# Side-chain replacements in a minibinder against a DUF1971 protein

Target, a DUF1971 domain-containing protein from Alteraurantiacibacter: MSDEFGTSQVPENLQALREIGPFNADTIPRGLLAEHRLKPGRWARLCLSEGELDFVWDDGSNTSEHLVAPAVIMVPPERPHHLELMGDISVTITFMAEPETTTD

Starting design, a 76-residue minibinder: QSEKERREQQARNEAFAEYKRSRAEVNAKYNRLIGEAARSKGGLSGAAAVRLLKRKKRAGLYQALGNLQWKLEQLR

Here is the predicted structure of the unmutated complex.
């Protein structure tokens, strides 16, 4: 079964704001390789088109997701995470906004 | 509101300053390595080493730009 969002609440009306990439291992922004999080109301769609990487949650759950291209993961607001690379990759990131008023 | 705008502008200014510093560091590192490779290795092996280092320099410059793009997106 897909590793996508089972019962996760990914809003259906996310609006794409900007896309960055594609990046390889030598060009990927360093901030993605260190713990970071998105602002409230912001999501990202990470598209892995080549290679493999670990998507690591830094929120104390001690969980990671091993992604092998082709793969997509939706990154929710506020949850700390980082990427770990094992070799070369191709990654494109689309930053997305929730519709104007969503809380809880 | 003007305080939020001031903080955002300061963060943007800092991101651009960091980009300029990172770009300078990449240039300095690889220009030195390229010069060393060109002096210490003659002929075809020296040329191959220089080509590899130039490719790494370009990737480093692209990474510095990507870091800036990433930081600016976090401010939007």
């Amino acid at each position: 079964m897909s590793d996508e969002f089972g019962t996760s609440q990914v809003p259906e009306n996310l609006q794409a704001l900007r896309e960055i990439g594609p990046f390889n291992a030598d060009t990927i922004p360093r901030g993605l390789l260190a713990e970071h999080r998105l602002k409230p109301g912001r999501w990202a769609r990470l598209c892995l088109s080549e290679g493999e990487l670990d998507f690591v949650w830094d929120d104390g759950s001690n969980t990671s997701e091993h992604l092998v291209a082709p793969a997509v993961i939706m990154v929710p607001p506020e949850r700390p995470h980082h990427l770990e690379l094992m070799g070369d990759i191709s990654v494109t990131i689309t930053f997305m906004a929730e519709p104007e008023t969503t809380t809880d | 509101q003007s305080e939020k705008e001031r903080r955002e502008q300061q963060a943007r200014n800092e991101a651009f300053a960091e980009y300029k510093r990172s770009r300078a560091e990449v240039n300095a590192k690889y220009n030195r390595l390229i010069g060393e490779a060109a002096r210490s290795k003659g002929g075809l092996s020296g040329a191959a080493a220089v080509r590899l280092l130039k490719r790494k320099k370009r990737a480093g410059l692209y990474q510095a730009l990507g870091n800036l793009q990433w930081k600016l997106e976090q401010l939007r």

The site on the target centred on a loop, G21 to P29, and the helical residues R30 to L32. Beside them lay a second loop, H36 to K39, and strands carrying nonpolar I20 and F95 and positively charged R18 and R42.

The starting binder met this surface with its second helix. Binder Y62 lay against target T27, while binder Q63 and N67 hydrogen-bonded to the target backbone at I28 and R30, respectively. Binder W70 covered target P29, G31, L32, H36 and F95, and binder E73 formed a salt bridge with target R18.

All structures and effects on binding described here were computed predictions, not measurements. Each variant was made from, and compared with, the best design up to that point, called the parent.

## Q63A+E73W

Q63A+E73W was predicted to strongly disfavor complex formation, and the starting design remained the parent. The variant could not be placed reliably on the target. Alanine lacks the amide that had bonded to target I28, and tryptophan lacks the charge that had paired with target R18, so either loss could have been responsible.

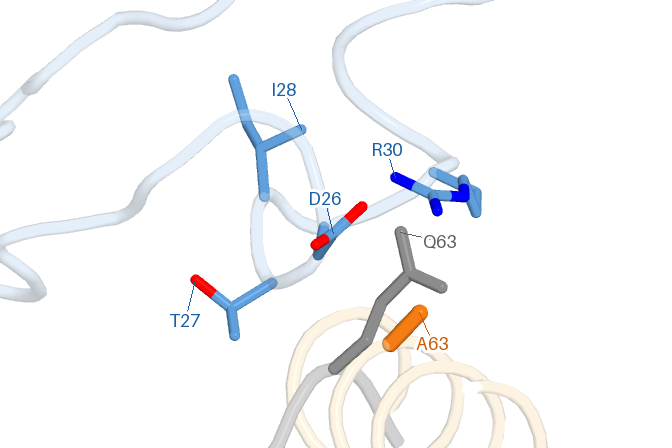
Q63A beside target D26, T27, I28 and R30, with the old side chain gray, the new one orange and target residues blue. Each close-up shows one of several predicted models, with close polar atoms joined by dashes; a bond that most other predictions lack is treated as absent in the text.

## N67K+W70F+Q74T

Under N67K+W70F+Q74T, the modelled interaction was heavily disfavored, and the parent was kept. No dependable binding arrangement emerged. Lysine removed the amide that had bonded to the backbone of target R30, phenylalanine shrank the ring over target L32 and F95, and threonine replaced a glutamine that had only grazed the target's second loop. Their effects could not be separated.

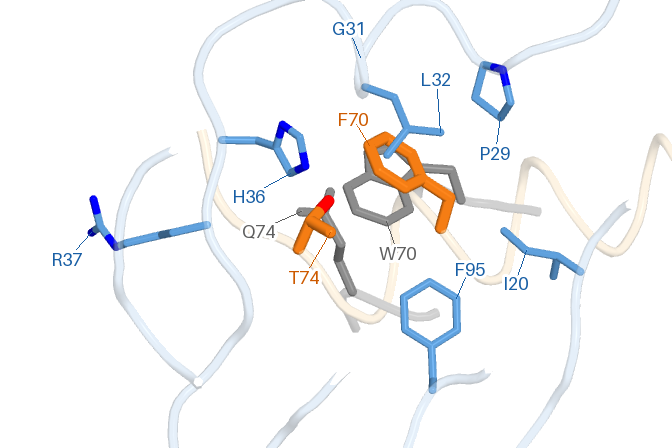
W70F and Q74T near target P29, L32, H36, R37 and F95.

## Q63F+E73A

Q63F+E73A was notable for greatly impairing predicted binding, and was dropped. Its position on the target was uncertain. The side chains that had bonded to target I28 and R18 were again both gone, and offering a ring at binder position 63 apparently did not compensate.

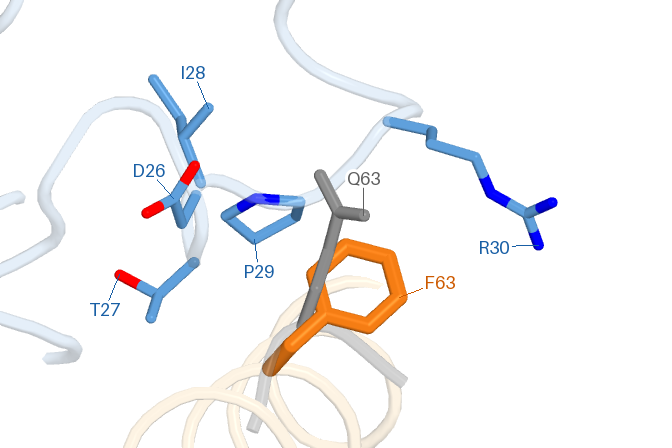
Q63F beside target residues D26 to R30.

## G60A+E73Y

For G60A+E73Y, the predicted call was sharply reduced binding, so the parent stood. There was no trustworthy complex to inspect. Binder G60 had made no lasting target contact, which pointed to the lost salt bridge with target R18, although an effect of the added methyl group could not be excluded.

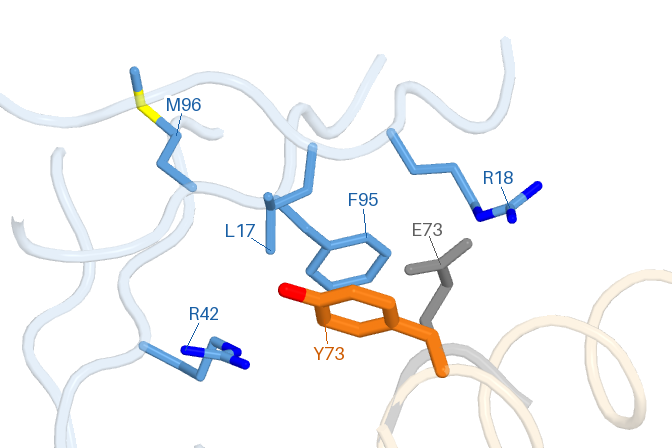
E73Y among target L17, R18, R42, F95 and M96.

## W70I+E73D+R76D

W70I+E73D+R76D left predicted complex formation about the same and was not carried forward. Isoleucine kept the tryptophan's contacts except for target H36. Binder D73 formed salt bridges with target R18 and R42 and a backbone bond with target K39. R76D removed a positive charge near target R18 but gave up its own backbone bond to K39.

Elsewhere, binder Y62 and N67 gained bonds to the backbone of target G21 and G31. Gains and losses may have cancelled, but in this combination a smaller nonpolar residue at 70 and a shorter acid at 73 were tolerated.

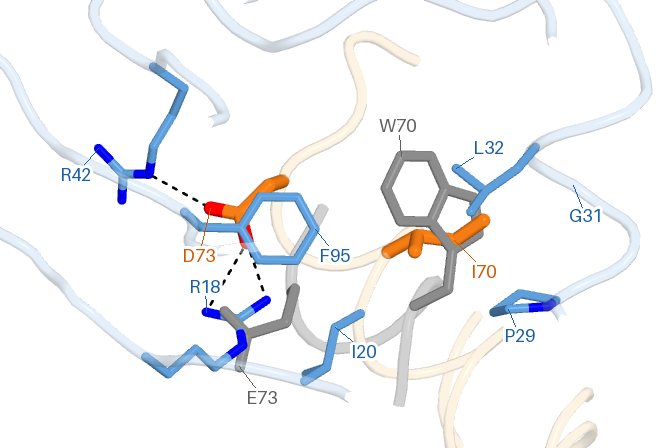
W70I and E73D with target R18, P29, L32, R42 and F95.

## E73Q

With E73Q, the computed interaction was strongly disfavored, and the parent was retained. The binder found no reliable placement. Glutamine has nearly the shape of glutamate without its charge, so this single replacement suggested that the starting design depended on the salt bridge to target R18.

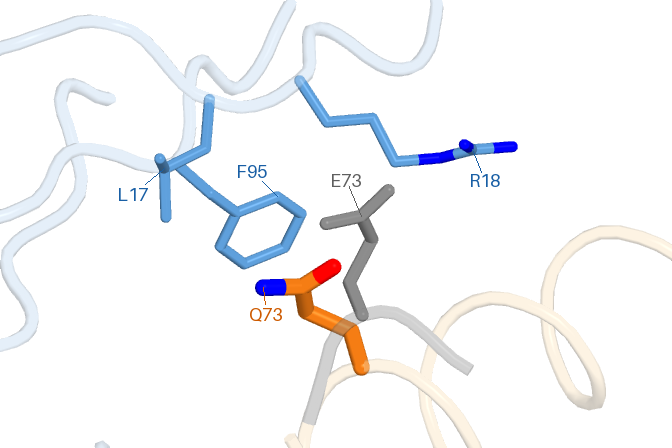
E73Q beside target L17, R18 and F95.

## K4L+N67Q+L75S

K4L+N67Q+L75S impaired predicted binding and was set aside. Binder K4, in the first helix, had no regular target contact, and binder L75 had only brushed target K39. Lengthening the amide at 67 might have disturbed its bond to target R30, but the complex was too uncertain to assign a cause.

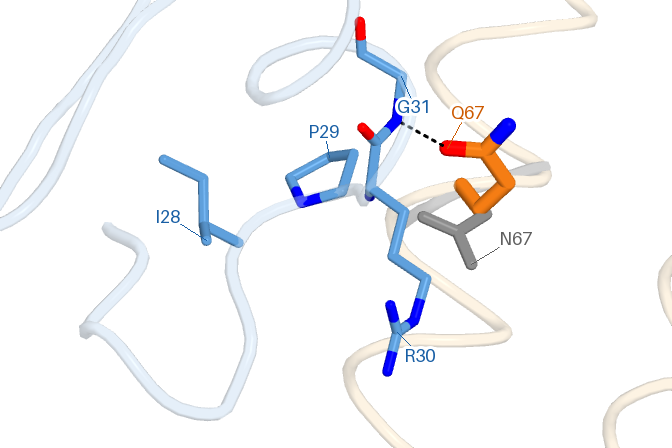
N67Q beside target I28, P29, R30 and G31.

## G66L+N67W

The prediction for G66L+N67W was much weaker binding, leaving the parent unchanged. No convincing complex was obtained. Binder G66 had sat just within reach of target F23 and P29, so leucine may have crowded that loop, while tryptophan put a bulky ring where an amide had bonded to the target backbone.

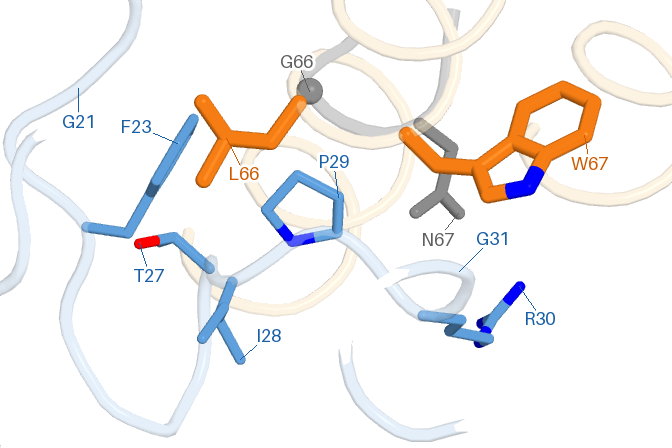
G66L and N67W laid onto the parent's pose, near target F23, P29, R30 and G31.

## W70L+L72E

W70L+L72E was predicted to favor complex formation and became the parent. Leucine stayed against target G31, L32 and F95 while releasing P29 and H36. Binder position 72, previously without a steady contact, now bonded through its backbone to target K39.

Binder Y62 gained bonds to the backbone of target G21 and P22, and binder N67 to that of G31. Binder R76 lost its bond to target K39, and binder E73 lost its packing against R18 but kept the salt bridge. A compact side chain at 70 may have let the helix settle closer, and the added acid may have suited the nearby basic residues; neither replacement was tested alone.

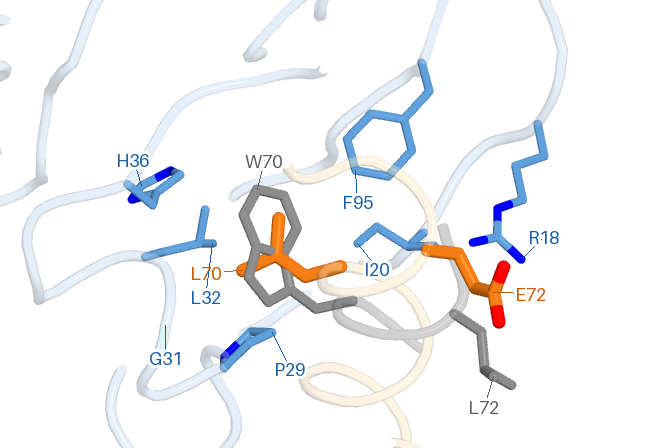
W70L and L72E with target R18, G31, L32, H36 and F95.

## L75V

Under L75V, the modelled interaction was essentially unaffected, and leucine was kept. Both residues rested against target R37 and formed a backbone-to-backbone hydrogen bond with it. Such a bond needs no particular side chain, which probably explained the tolerance.

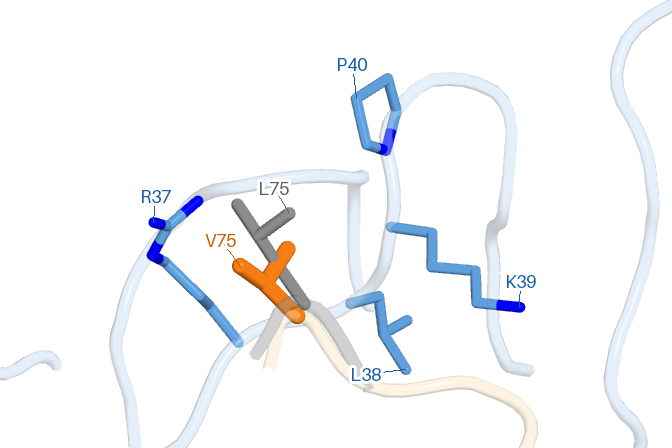
L75V beside target R37, L38, K39 and P40.

## L65F+Q74V

L65F+Q74V was of interest because it improved predicted binding, and it became the parent. Binder position 65 made no sustained target contact before or after. Position 74 moved its contact from target H36 to R37, and neighboring binder L75 gained contact with target K39 and P40. Valine favors extended backbones and may have aligned the binder's tail with this loop, though an indirect contribution from F65 remained possible.

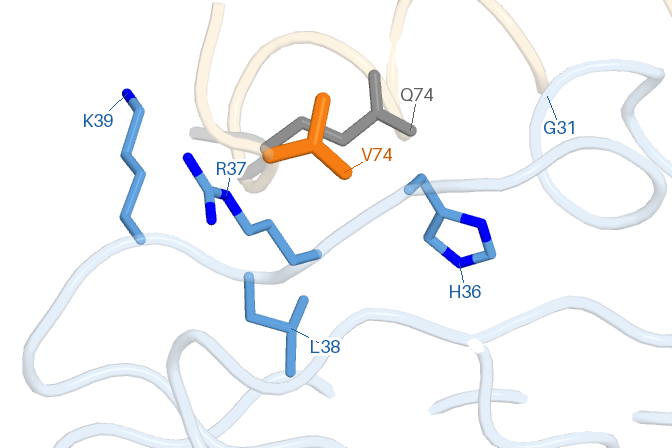
Q74V near target H36, R37, L38 and K39.

## Y62K

For Y62K, the predicted call was enhanced binding, and lysine was carried forward. Like tyrosine, it lay against target F23 and T27 and bonded to the backbone of P22, but the bond to G21 disappeared. The contacts alone did not explain the gain. A flexible, positive side chain may have suited this loop's carbonyls and nearby target D26.

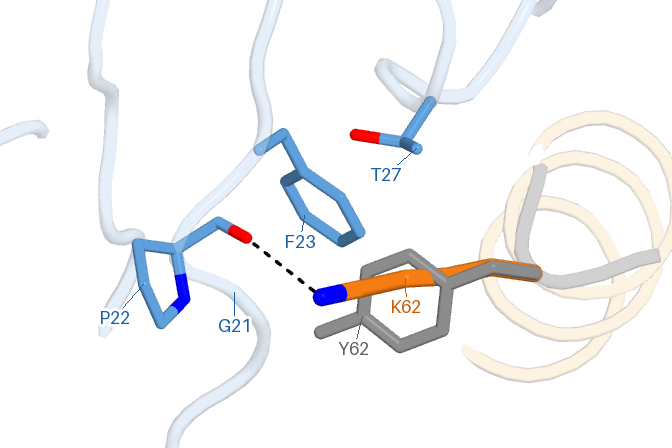
Y62K with target G21, P22, F23 and T27.

## A59F+N67Q+L75S

A59F+N67Q+L75S favored complex formation in the prediction and became the parent. Phenylalanine extended the alanine's contact with target D26 to T27. Glutamine kept the bonds to the backbone of target R30 and G31 but left P29. Serine preserved the backbone bond with target R37 while shedding the leucine's packing.

The added surface at 59 was a plausible source of the gain, though it was not isolated. N67Q and L75S had fared worse alongside K4L in the starting design, so their value may have depended on the surrounding sequence.

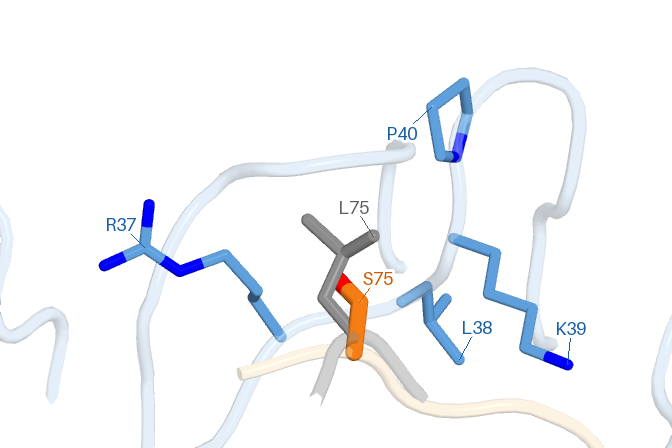
L75S beside target R37, L38, K39 and P40.

## F59H+K62H

With F59H+K62H, the computed interaction was disfavored, and the parent stayed. Binder H59 touched target T27 but no longer D26, whereas binder H62 reproduced the lysine's contacts. Either the smaller ring at 59 or the largely lost positive charge at 62 could have mattered.

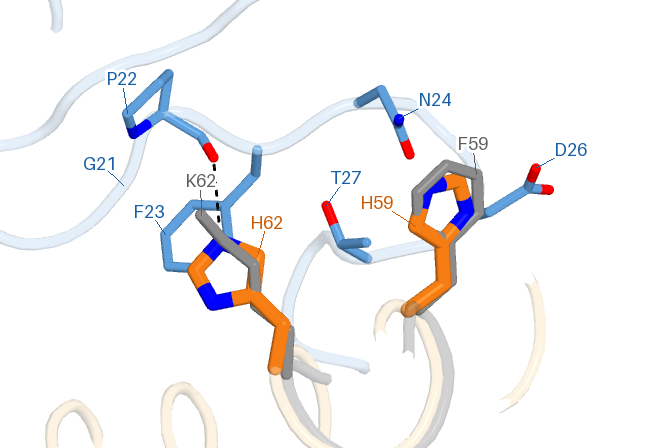
F59H and K62H near target P22, F23, D26 and T27.

## K62R+E73Y

K62R+E73Y was worth a look because it hardly moved predicted binding; it was not adopted. Arginine kept only the contact with target T27. Tyrosine gave up the salt bridges to target R18 and R42, but lay against L17, R18 and F95 and retained the backbone bond with K39. Binder Q63 lost its bond to target I28, while binder Q63 and L70 gained contact with target P29, and binder V74 with target H36.

New packing may have offset the lost polar bonds. Unlike the starting design, this more developed interface appeared able to manage without an acid at 73.

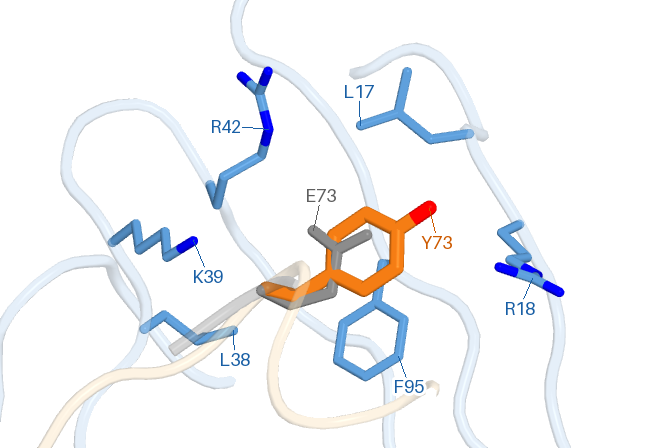
E73Y among target L17, R18, K39, R42 and F95.

## F59Q+Q63E+E72T

The prediction for F59Q+Q63E+E72T was reduced binding, so the parent was kept. Binder Q59 still touched target D26 and T27, and binder T72 kept its backbone bond to target K39 while adding a hydrogen bond to R18. At binder position 63, the bond to the target backbone shifted from I28 to R30. Charged glutamate cannot donate a hydrogen bond as glutamine can, which may have contributed, as may the lost ring at 59 or charge at 72.

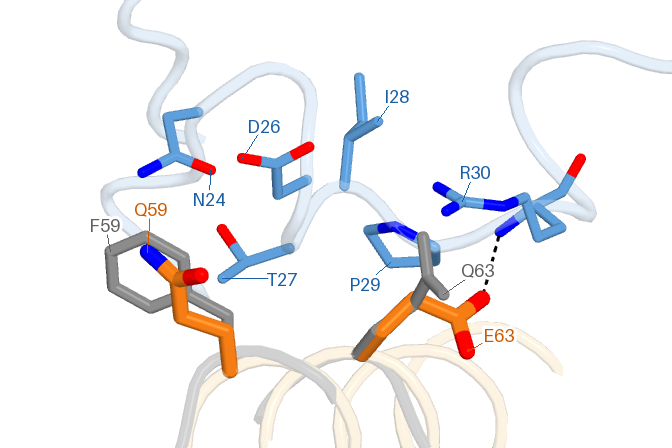
Q63E and F59Q beside target D26, T27, I28, P29 and R30.

## Q67H

Q67H was predicted to disfavor complex formation and was dropped. Glutamine had bonded to the backbone of target R30 and G31, whereas histidine only skimmed them and P29. The rigid ring presumably could not place its polar atoms where an amide could.

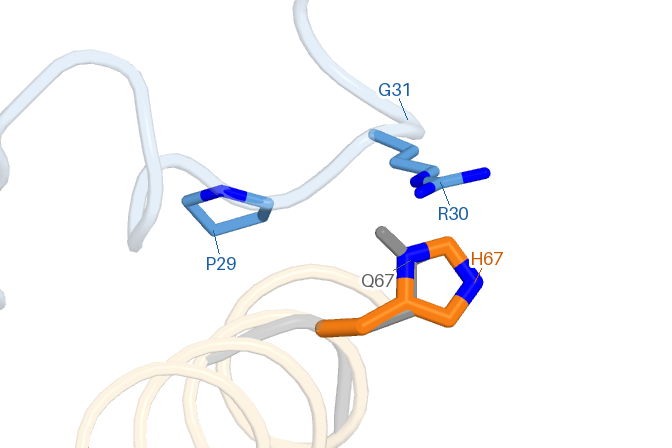
Q67H beside target P29, R30 and G31.

## Q63T

Under Q63T, the modelled interaction was strongly disfavored, and glutamine was retained. Threonine still touched target T27 and bonded to the backbone of D26 and T27, but lost both the packing and the hydrogen bond at I28. The short, branched side chain apparently could not reach that residue, and its new bonds were no substitute.

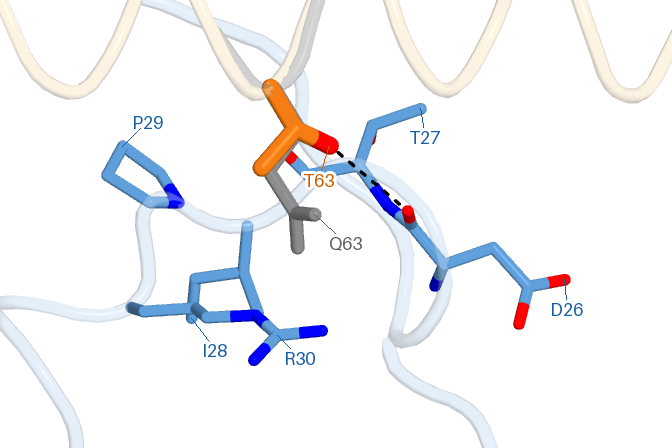
Q63T beside target residues D26 to R30.

## The final design and what the target favored

The best design, predicted to bind far better than the start and with a confidently modelled interface, carried A59F+Y62K+L65F+N67Q+W70L+L72E+Q74V+L75S.

Final sequence: QSEKERREQQARNEAFAEYKRSRAEVNAKYNRLIGEAARSKGGLSGAAAVRLLKRKKRFGLKQAFGQLQLKEEVSR

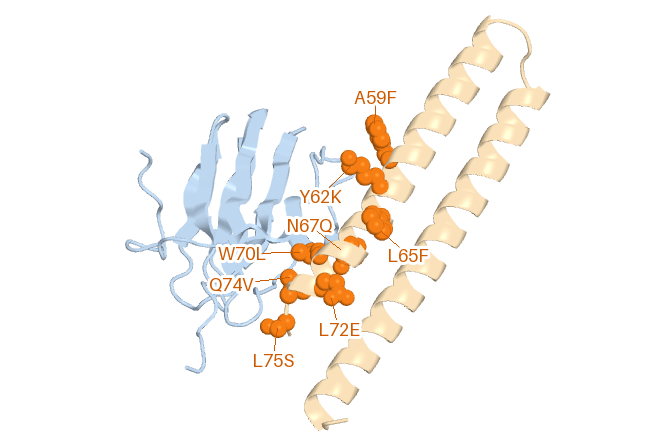
The final complex, with the target pale blue, the binder pale orange and side chains that differ from the start as orange spheres.

The predictions favored a helix that bonded to the target's exposed backbone. Glutamine at binder position 63 reached target I28, and every variant replacing it fared worse. Position 67 suited an amide directed at target R30 and G31, either asparagine or, in the later setting, glutamine. Lysine was preferred over tyrosine at 62, beside target P22 and F23, and phenylalanine at 59 covered target D26 and T27, although it was never tested alone.

Further along, the predictions favored a compact nonpolar residue such as leucine at binder position 70, against target G31, L32 and F95, with binder Q69 resting on target I20. An acid at 73, facing target R18 and R42, was the most dependable choice, with tyrosine tolerated only in a later combination. Binder positions 72, 73 and 75 held target K39 and R37 through their backbones, with valine suiting 74 and some freedom of side chain at 75. The replacements to avoid, as predicted, were short side chains at 63, rings at 67, and removal of the charge at 73 with no packing to take its place.